# Designing a nanobody against a Geotoga petraea protein

Target, a predicted nucleotidyltransferase from Geotoga petraea: MNKNIKNEIEKITNKIKDTENIKKIYLFGSYAYGNPNINSDIDLCIISDGNKRKIEIMNDIREKIGYSIDYPLDIIVYKPEEFIERANSKTSLENKISNNGVVIYEKRAS

Starting nanobody, numbered sequentially along its chain: QVQLVESGGGLVQPGGSLRLSCAASGFPLFRYAMTWVRQAPGKGPEWIATIDVFGDIDYDDSTKGRFTISRDNAKNTLYLQMTSLKPEDTALYYCAKAQSLVDPGDTDYLLYRGPGTQVTVSS

Here is the predicted structure of the unmutated complex.
């Protein structure tokens, strides 16, 4: 992996890992299991067990990340139960993420 | 269920070699940053090496050049090859699944560790 991309992912993760009841963050797409190029998105799947609506969680996460990101960033937010349910379909994106995604953050069990 | 089981420890003479194994079950280890940590009696945990989710490896300076971390994804097993062992390497060695790809030297970010395998370096 390109060191600049790795550093960018680490910076993003550190900014958000302690917010919005985030339980797990997957990296998916070309940087996880594909062939990325200069125009490839950083694709993050964020599992959040908070009470807010997913759109509110997304907005808060993007605000905390800010606009200093050097790479295109795609974020999808799921509640834990929703992600598990969608991942049951063997052709779904969620199944691909669950089976081939790279876990870049997982909250320690309390 | 997540489980890590270390093996390969034992008594060895100074200058000797050992290969430690960490068999993982319940999760594919290549999807997490995996780390080796050691702890001698009466001391805090001491980070040794990490192989991250991107395959990048970092070592602590005290063991660099003598210890090699590796993994076999087909066997779901992490290894630590140790050479030129010294009495000060005597410790309980355990593998751990890290919380994130954050700085590998920070043992406070470990999600789960195994029970460890004892390495004793003595004449």
């Amino acid at each position: 992996m390109n060191k600049n991309i790795k550093n960018e992912i680490e910076k993003i993760t550190n900014k958000i890992k302690d917010t919005e009841n985030i339980k797990k963050i997957y990296l998916f797409g070309s940087y996880a299991y594909g062939n990325p190029n200069i125009n490839s998105d950083i694709d993050l799947c964020i599992i959040s067990d908070g009470n807010k609506r997913k759109i509110e969680i997304m907005n808060d996460i993007r605000e905390k990340i800010g606009y200093s990101i050097d790479y295109p960033l795609d974020i999808i937010v799921y509640k834990p139960e929703e992600f598990i349910e969608r991942a049951n379909s063997k052709t779904s994106l969620e199944n691909k993420i669950s089976n081939n995604g790279v876990v870049i953050y997982e909250k320690r069990a309390s | 269920q997540v489980q890590l089981v270390e093996s390969g420890g034992g008594l060895v003479q100074p200058g000797g070699s050992l290969r430690l194994s960490c068999a993982a079950s319940g999760f594919p280890l290549f999807r997490y940053a995996m780390t080796w940590v050691r702890q001698a009696p009466g001391k805090g945990p001491e980070w040794i090496a990490t192989i991250d989710v991107f395959g990048d490896i970092d070592y602590d300076d005290s063991t660099k050049g003598r210890f090699t971390i590796s993994r076999d994804n087909a066997k779901n097993t992490l290894y630590l090859q140790m050479t030129s062992l010294k009495p000060e390497d005597t410790a309980l060695y355990y593998c751990a699944k890290a919380q994130s790809l954050v700085d590998p030297g920070d043992t406070d970010y470990l999600l789960y560790r195994g029970p460890g395998t004892q390495v004793t370096v003595s004449s």

None of these binders was made or tested; all structures and binding effects are computed predictions.

## CDR1 and CDR2

In the binder's CDR1, Arg31 hydrogen-bonds to the backbone of target Ser98 and Gly101, while its own backbone pairs with that of target Val103. How does binding shift, if at all, with R31G?

Result: Predicted binding shifts downward, so the starting design stays. The variant has no reliable bound pose. Glycine probably costs the side-chain hydrogen bonds and loosens the loop.

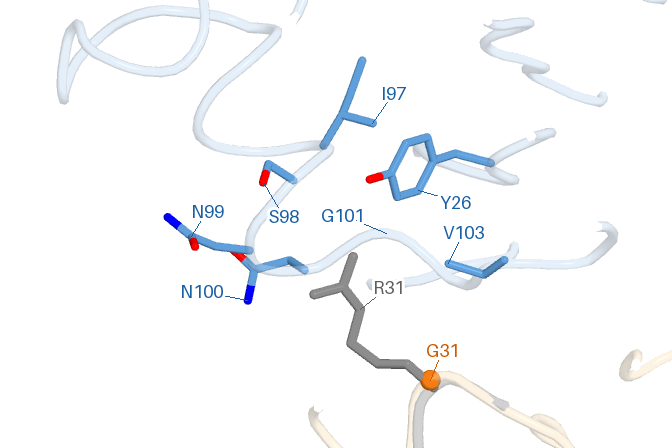
R31G near target Ser98, Gly101 and Val103, with the old side chain in gray, the new residue in orange and target residues in blue. These views use one predicted model apiece and draw its polar contacts as dashes; the description keeps to bonds found in a majority of the models.

Binder Asp52, in CDR2, forms a salt bridge with target Lys6. Does D52F make the binder more or less effective?

Result: Less effective, by prediction, and the mutation is dropped. The binder cannot be placed with confidence, plausibly because a bulky, neutral ring cannot replace the charge pairing.

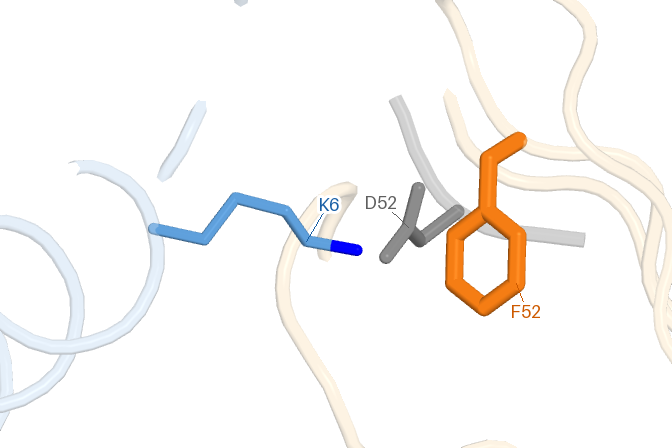
D52F beside target Lys6.

## The helical face and its surroundings

Binder Leu101, in CDR3, rests against Glu10 on a target helix and Ile104 on a target strand. Is L101F an improvement or a step backward?

Result: A large predicted improvement, making this the best design so far. Phe101 keeps both contacts and reaches target Ile9 and Thr13. Binder Arg31 also settles against target Val102 and Val103, and binder Ser100 against target Ile104. The larger, flat ring probably fills the space between helix and strand more fully.

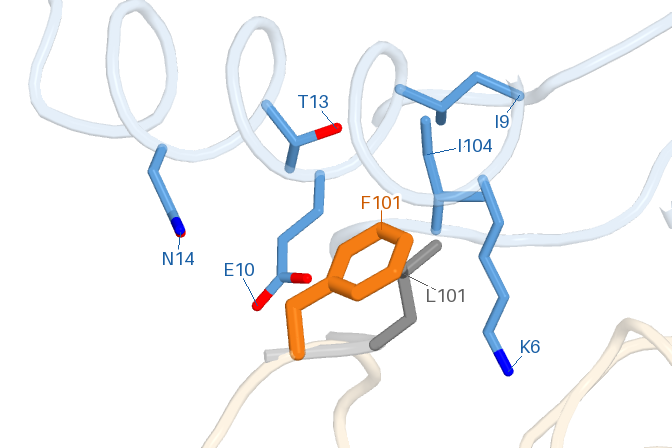
L101F among target Ile9, Glu10, Thr13 and Ile104.

Binder Phe30 in CDR1 touches target Asn100, binder Asp56 in CDR2 pairs with target Lys6, and binder Phe101 spans helix and strand. Would binding be better or worse after F30Y+D56N+F101W?

Result: Far worse in the prediction, with no dependable pose, so none is kept. Asparagine removes a charge and tryptophan may be too large, but their effects cannot be separated from each other or from the tyrosine's.

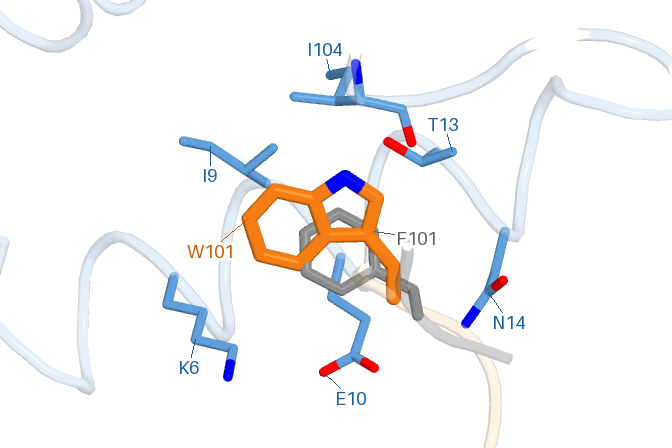
F101W near target Ile9, Glu10, Thr13 and Ile104.

Binder Phe54, in CDR2, lies against target Met1, Lys6, Ile9 and Leu27. How does F54E alter recognition of the target?

Result: Predicted recognition worsens greatly, and Phe54 stays. No convincing complex emerges. Despite the nearby lysine, burying a carboxylate in this mostly hydrophobic patch is likely costly.

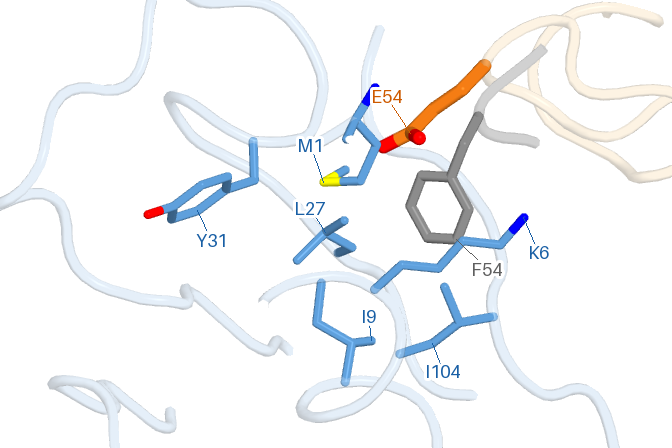
F54E, overlaid on the earlier pose, with target Met1, Lys6, Ile9 and Leu27.

Binder Arg31 now hydrogen-bonds to the backbone of target Ser98, Asn99 and Val103. Binder Phe101 contacts target Ile9, Glu10, Thr13 and Ile104, and the backbone of CDR3's Leu110 hydrogen-bonds to target Arg108. Is R31M+F101N+L110W cause for concern or for optimism?

Result: Concern, as binding is predicted to worsen sharply, and the variant is discarded. Its placement is uncertain. Losing the ring at binder position 101 is one plausible cause, though any of the mutations could contribute.

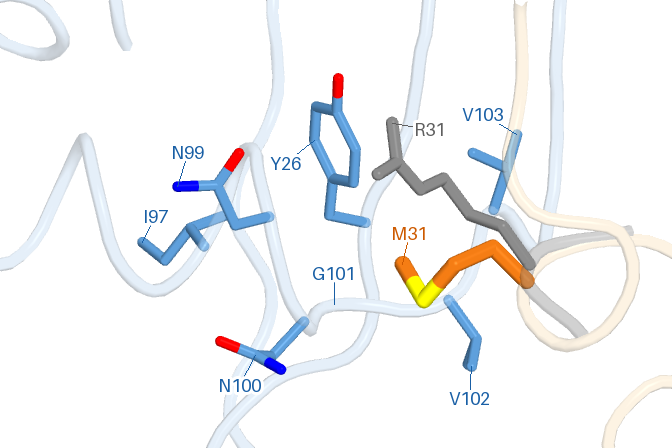
R31M, overlaid on the earlier pose, near target Asn99, Val102 and Val103.

What shift in binding, if any, follows F101I, which replaces the binder ring touching target Ile9, Glu10, Thr13 and Ile104?

Result: Computed binding shifts far downward, so Phe101 remains. Ile101 touches only target Glu10, and CDR1 loses packing against target Val102, Val103 and Glu106. Hydrophobicity alone seems insufficient: isoleucine, like leucine, lacks the ring's reach and shape.

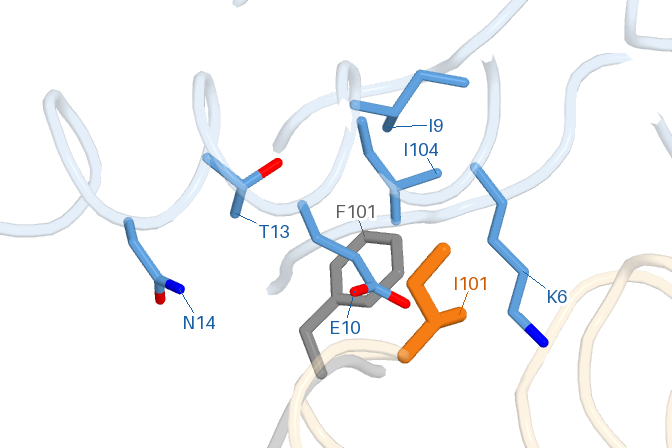
F101I among target Ile9, Glu10, Thr13 and Ile104.

Binder Arg31 holds the target backbone, binder Asp52 pairs with target Lys6, and CDR3's Asp108 grazes target Arg108. Does R31I+D52E+D108L render the binder more or less effective?

Result: It is expected to be much less effective and is set aside. Without a trustworthy pose, the cause is unclear. Isoleucine cannot make side-chain hydrogen bonds, and the longer glutamate may misplace its charge.

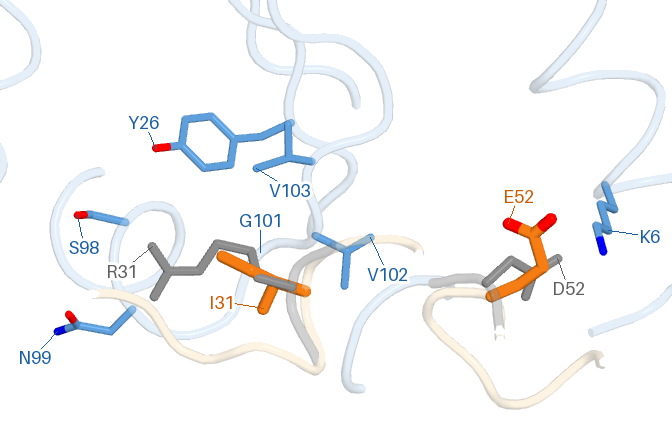
R31I+D52E, overlaid on the earlier pose, with target Lys6, Ser98, Asn99 and Val103.

## The strand at target Tyr105 and Glu106

Binder Gln99, in CDR3, leans on target Tyr105 and hydrogen-bonds to the backbone of target Glu106. Is Q99K a step forward or back from the best design so far?

Result: A large predicted step back, and it is not kept. The bound arrangement is unresolved. Lysine can donate hydrogen bonds but cannot accept them, so it may suit this backbone less well than an amide.

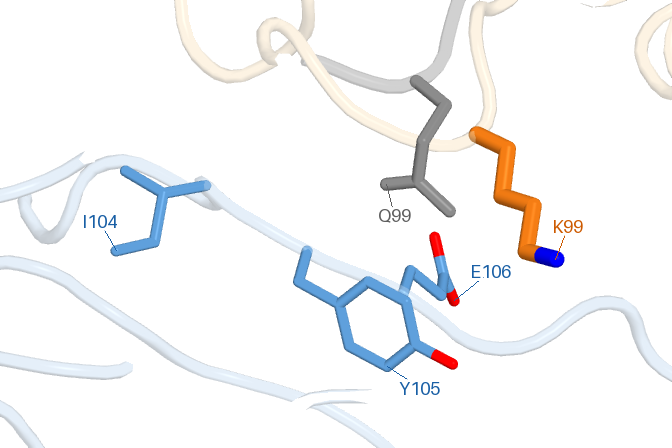
Q99K beside target Ile104, Tyr105 and Glu106.

Would binding be better or worse after Q99N, which shortens that same binder side chain beside target Tyr105 and Glu106?

Result: Worse, as modelled, so Gln99 stays. Asn99 keeps both interactions, but binder Ser100 loses its packing against target Ile104. The shorter amide may pull the loop out of position.

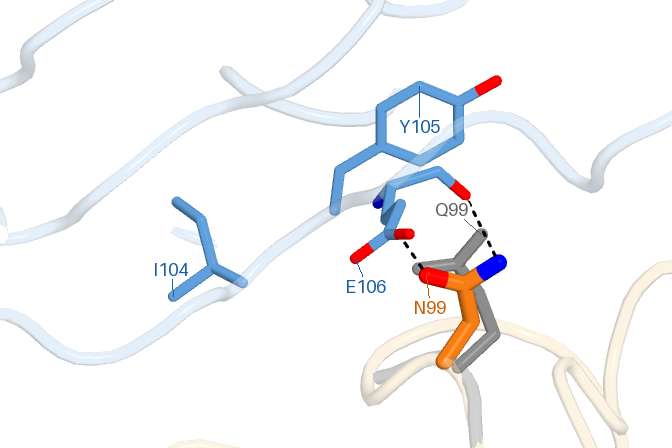
Q99N beside target Ile104, Tyr105 and Glu106.

## Contacts near the two ends of the target chain

Binder Phe54 covers target Met1, Lys6, Ile9 and Leu27. How does F54L change recognition?

Result: Predicted recognition is much poorer, and Phe54 is retained. Leu54 reaches only target Met1 and Lys6, while binder Phe101 loses target Thr13. Together with F54E, this suggests that the patch needs both hydrophobicity and the size of a ring.

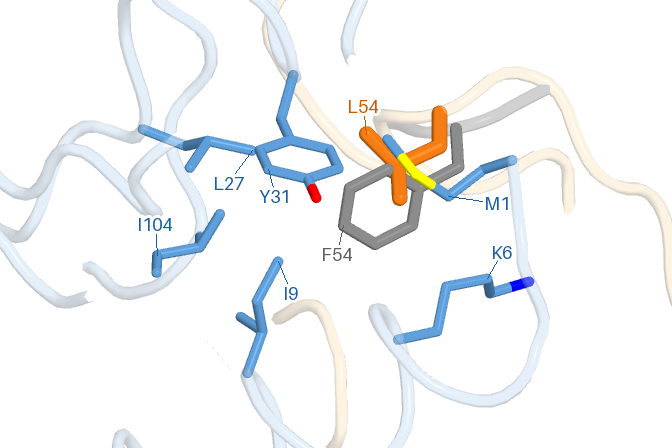
F54L among target Met1, Lys6, Ile9 and Leu27.

Binder Asp108 only brushes target Arg108. Should D108Q worry or encourage a designer?

Result: Worry, since predicted binding falls steeply, and Asp108 stays. Gln108 makes similarly marginal contact, while binder Arg31 loses packing against target Val102 and Val103. Lost charge attraction may matter, but the local contacts do not explain so large a drop.

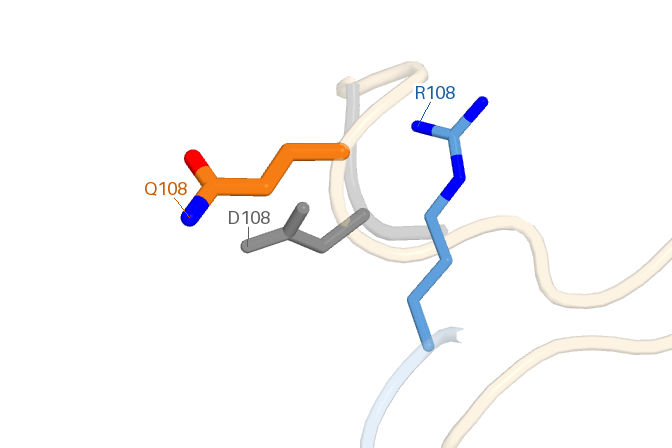
D108Q beside target Arg108.

## The aromatic residues of CDR1 and CDR2

Binder Phe30 touches target Asn100, binder Tyr32 contacts target Val103 and hydrogen-bonds to target Glu106, and binder Phe54 covers the patch around target Leu27. Which way, if either, does binding shift with F30H+Y32K+F54L?

Result: Steeply downward in the prediction, leaving the best design so far unchanged. No pose is well supported. F54L was very damaging alone, so this says little about the other mutations.

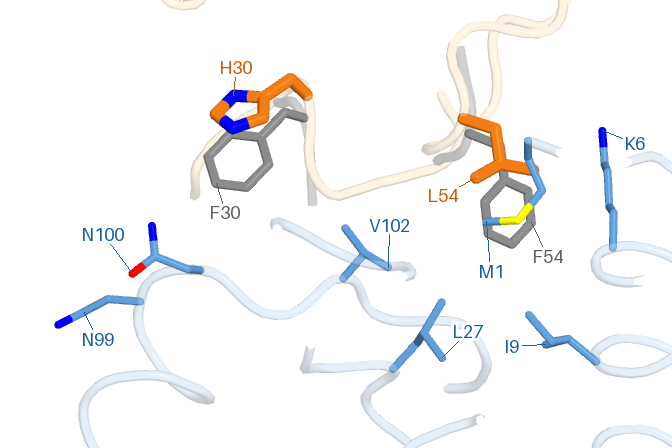
F30H+F54L, overlaid on the earlier pose, with target Met1, Ile9, Leu27 and Asn100.

## CDR3 and CDR1 along the target's C-terminal segment

The backbone of binder Thr107, in CDR3, hydrogen-bonds to target Arg108. Does T107L leave the binder more or less effective?

Result: Less effective, as computed, so Thr107 remains. Leu107 makes no lasting target contact. The backbone of binder Asp108 now bonds to target Arg108, and binder Arg31 loses packing against target Val103. Threonine may help set the loop's shape.

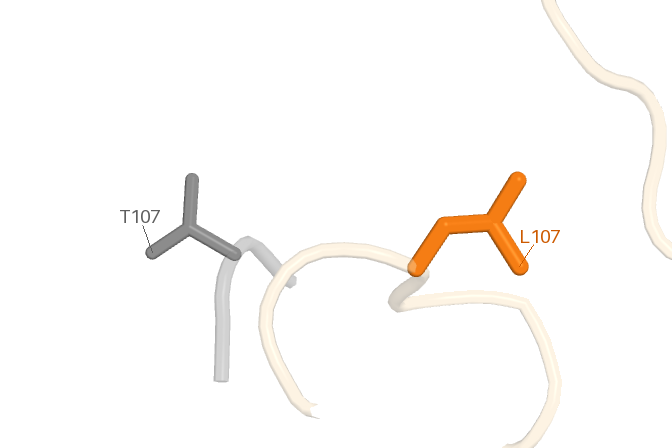
T107L, with the old binder overlaid on the new pose and no target residue close enough to draw.

Binder Leu29 in CDR1 and Ala98 in CDR3 have no persistent target contacts. Binder Arg31 bonds to the target backbone and lies against target Val102 and Val103. Is L29I+R31Q+A98R an advance or a setback?

Result: A predicted advance, and the variant becomes the best design so far. Gln31 hydrogen-bonds to the backbone of target Ser98 and Gly101 and keeps the pairing with target Val103. Binder Ile29 and Arg98 make no stable target contact.

Elsewhere, binder Gln99 gains a backbone pairing with target Glu106, and binder Ser100 trades packing against target Ile104 for a hydrogen bond to its backbone. Binder Phe101 gains target Lys6 but loses target Thr13, and binder Thr107 releases target Arg108. The loops may have settled into a better fit, but no single mutation can take the credit.

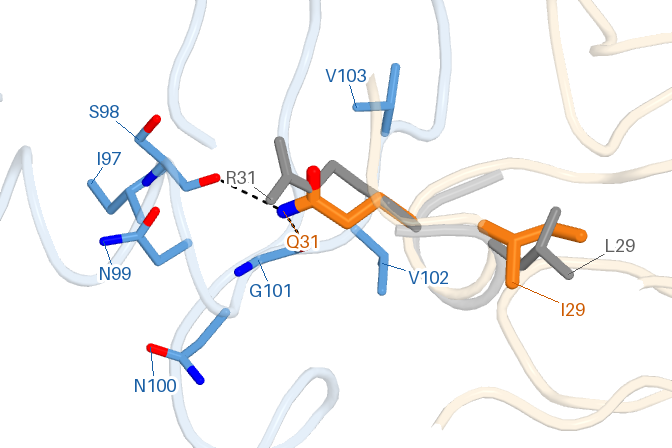
L29I+R31Q near target Ser98, Gly101 and Val103.

Binder Leu110 now makes only glancing contact with target Arg108. Would binding be better or worse after L110I?

Result: Better, by prediction, and the mutation is kept. The backbone of Ile110 hydrogen-bonds to target Arg108, and binder Gln99 gains packing against target Glu106. Isoleucine branches closer to the backbone, which may favor a suitably extended conformation.

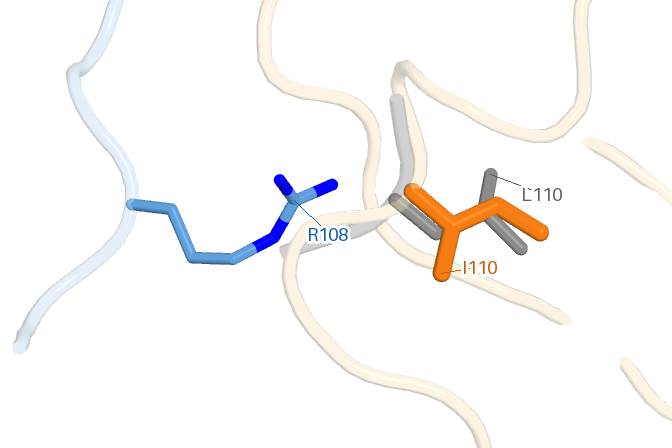
L110I beside target Arg108.

## The whole interface

The best design overall carries L29I+R31Q+A98R+L101F+L110I. Its interface is modelled with confidence, and it is predicted to bind far better than the starting nanobody.

Final sequence: QVQLVESGGGLVQPGGSLRLSCAASGFPIFQYAMTWVRQAPGKGPEWIATIDVFGDIDYDDSTKGRFTISRDNAKNTLYLQMTSLKPEDTALYYCAKRQSFVDPGDTDYILYRGPGTQVTVSS

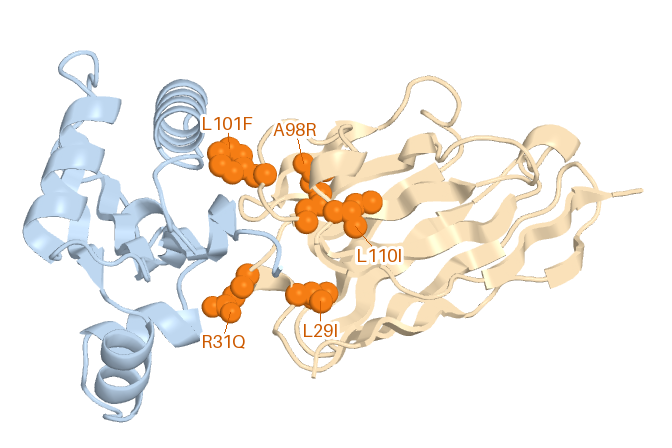
The final complex, with the target in pale blue, the binder in pale orange and side chains that differ from the start as orange spheres.

The predictions favor phenylalanine at binder positions 54 and 101, the first against target Met1, Ile9 and Leu27, the second between the target helix and Ile104. Around these rings they favor polar partners: binder Asp52 for target Lys6, glutamine at binder position 99 for the backbone of target Glu106, and a hydrogen-bonding side chain, glutamine or arginine, at binder position 31. Binder Tyr32 and Asp56 also make polar contacts, though neither was changed alone. Near target Arg108, the preferred binder residues are Thr107, Asp108 and Ile110.

On the same predictions, a binder should avoid smaller aliphatic residues in place of either ring, negative charge at 54, glycine at 31, a bulky neutral residue at 52, a shorter or positively charged side chain at 99, and loss of the acid at 108.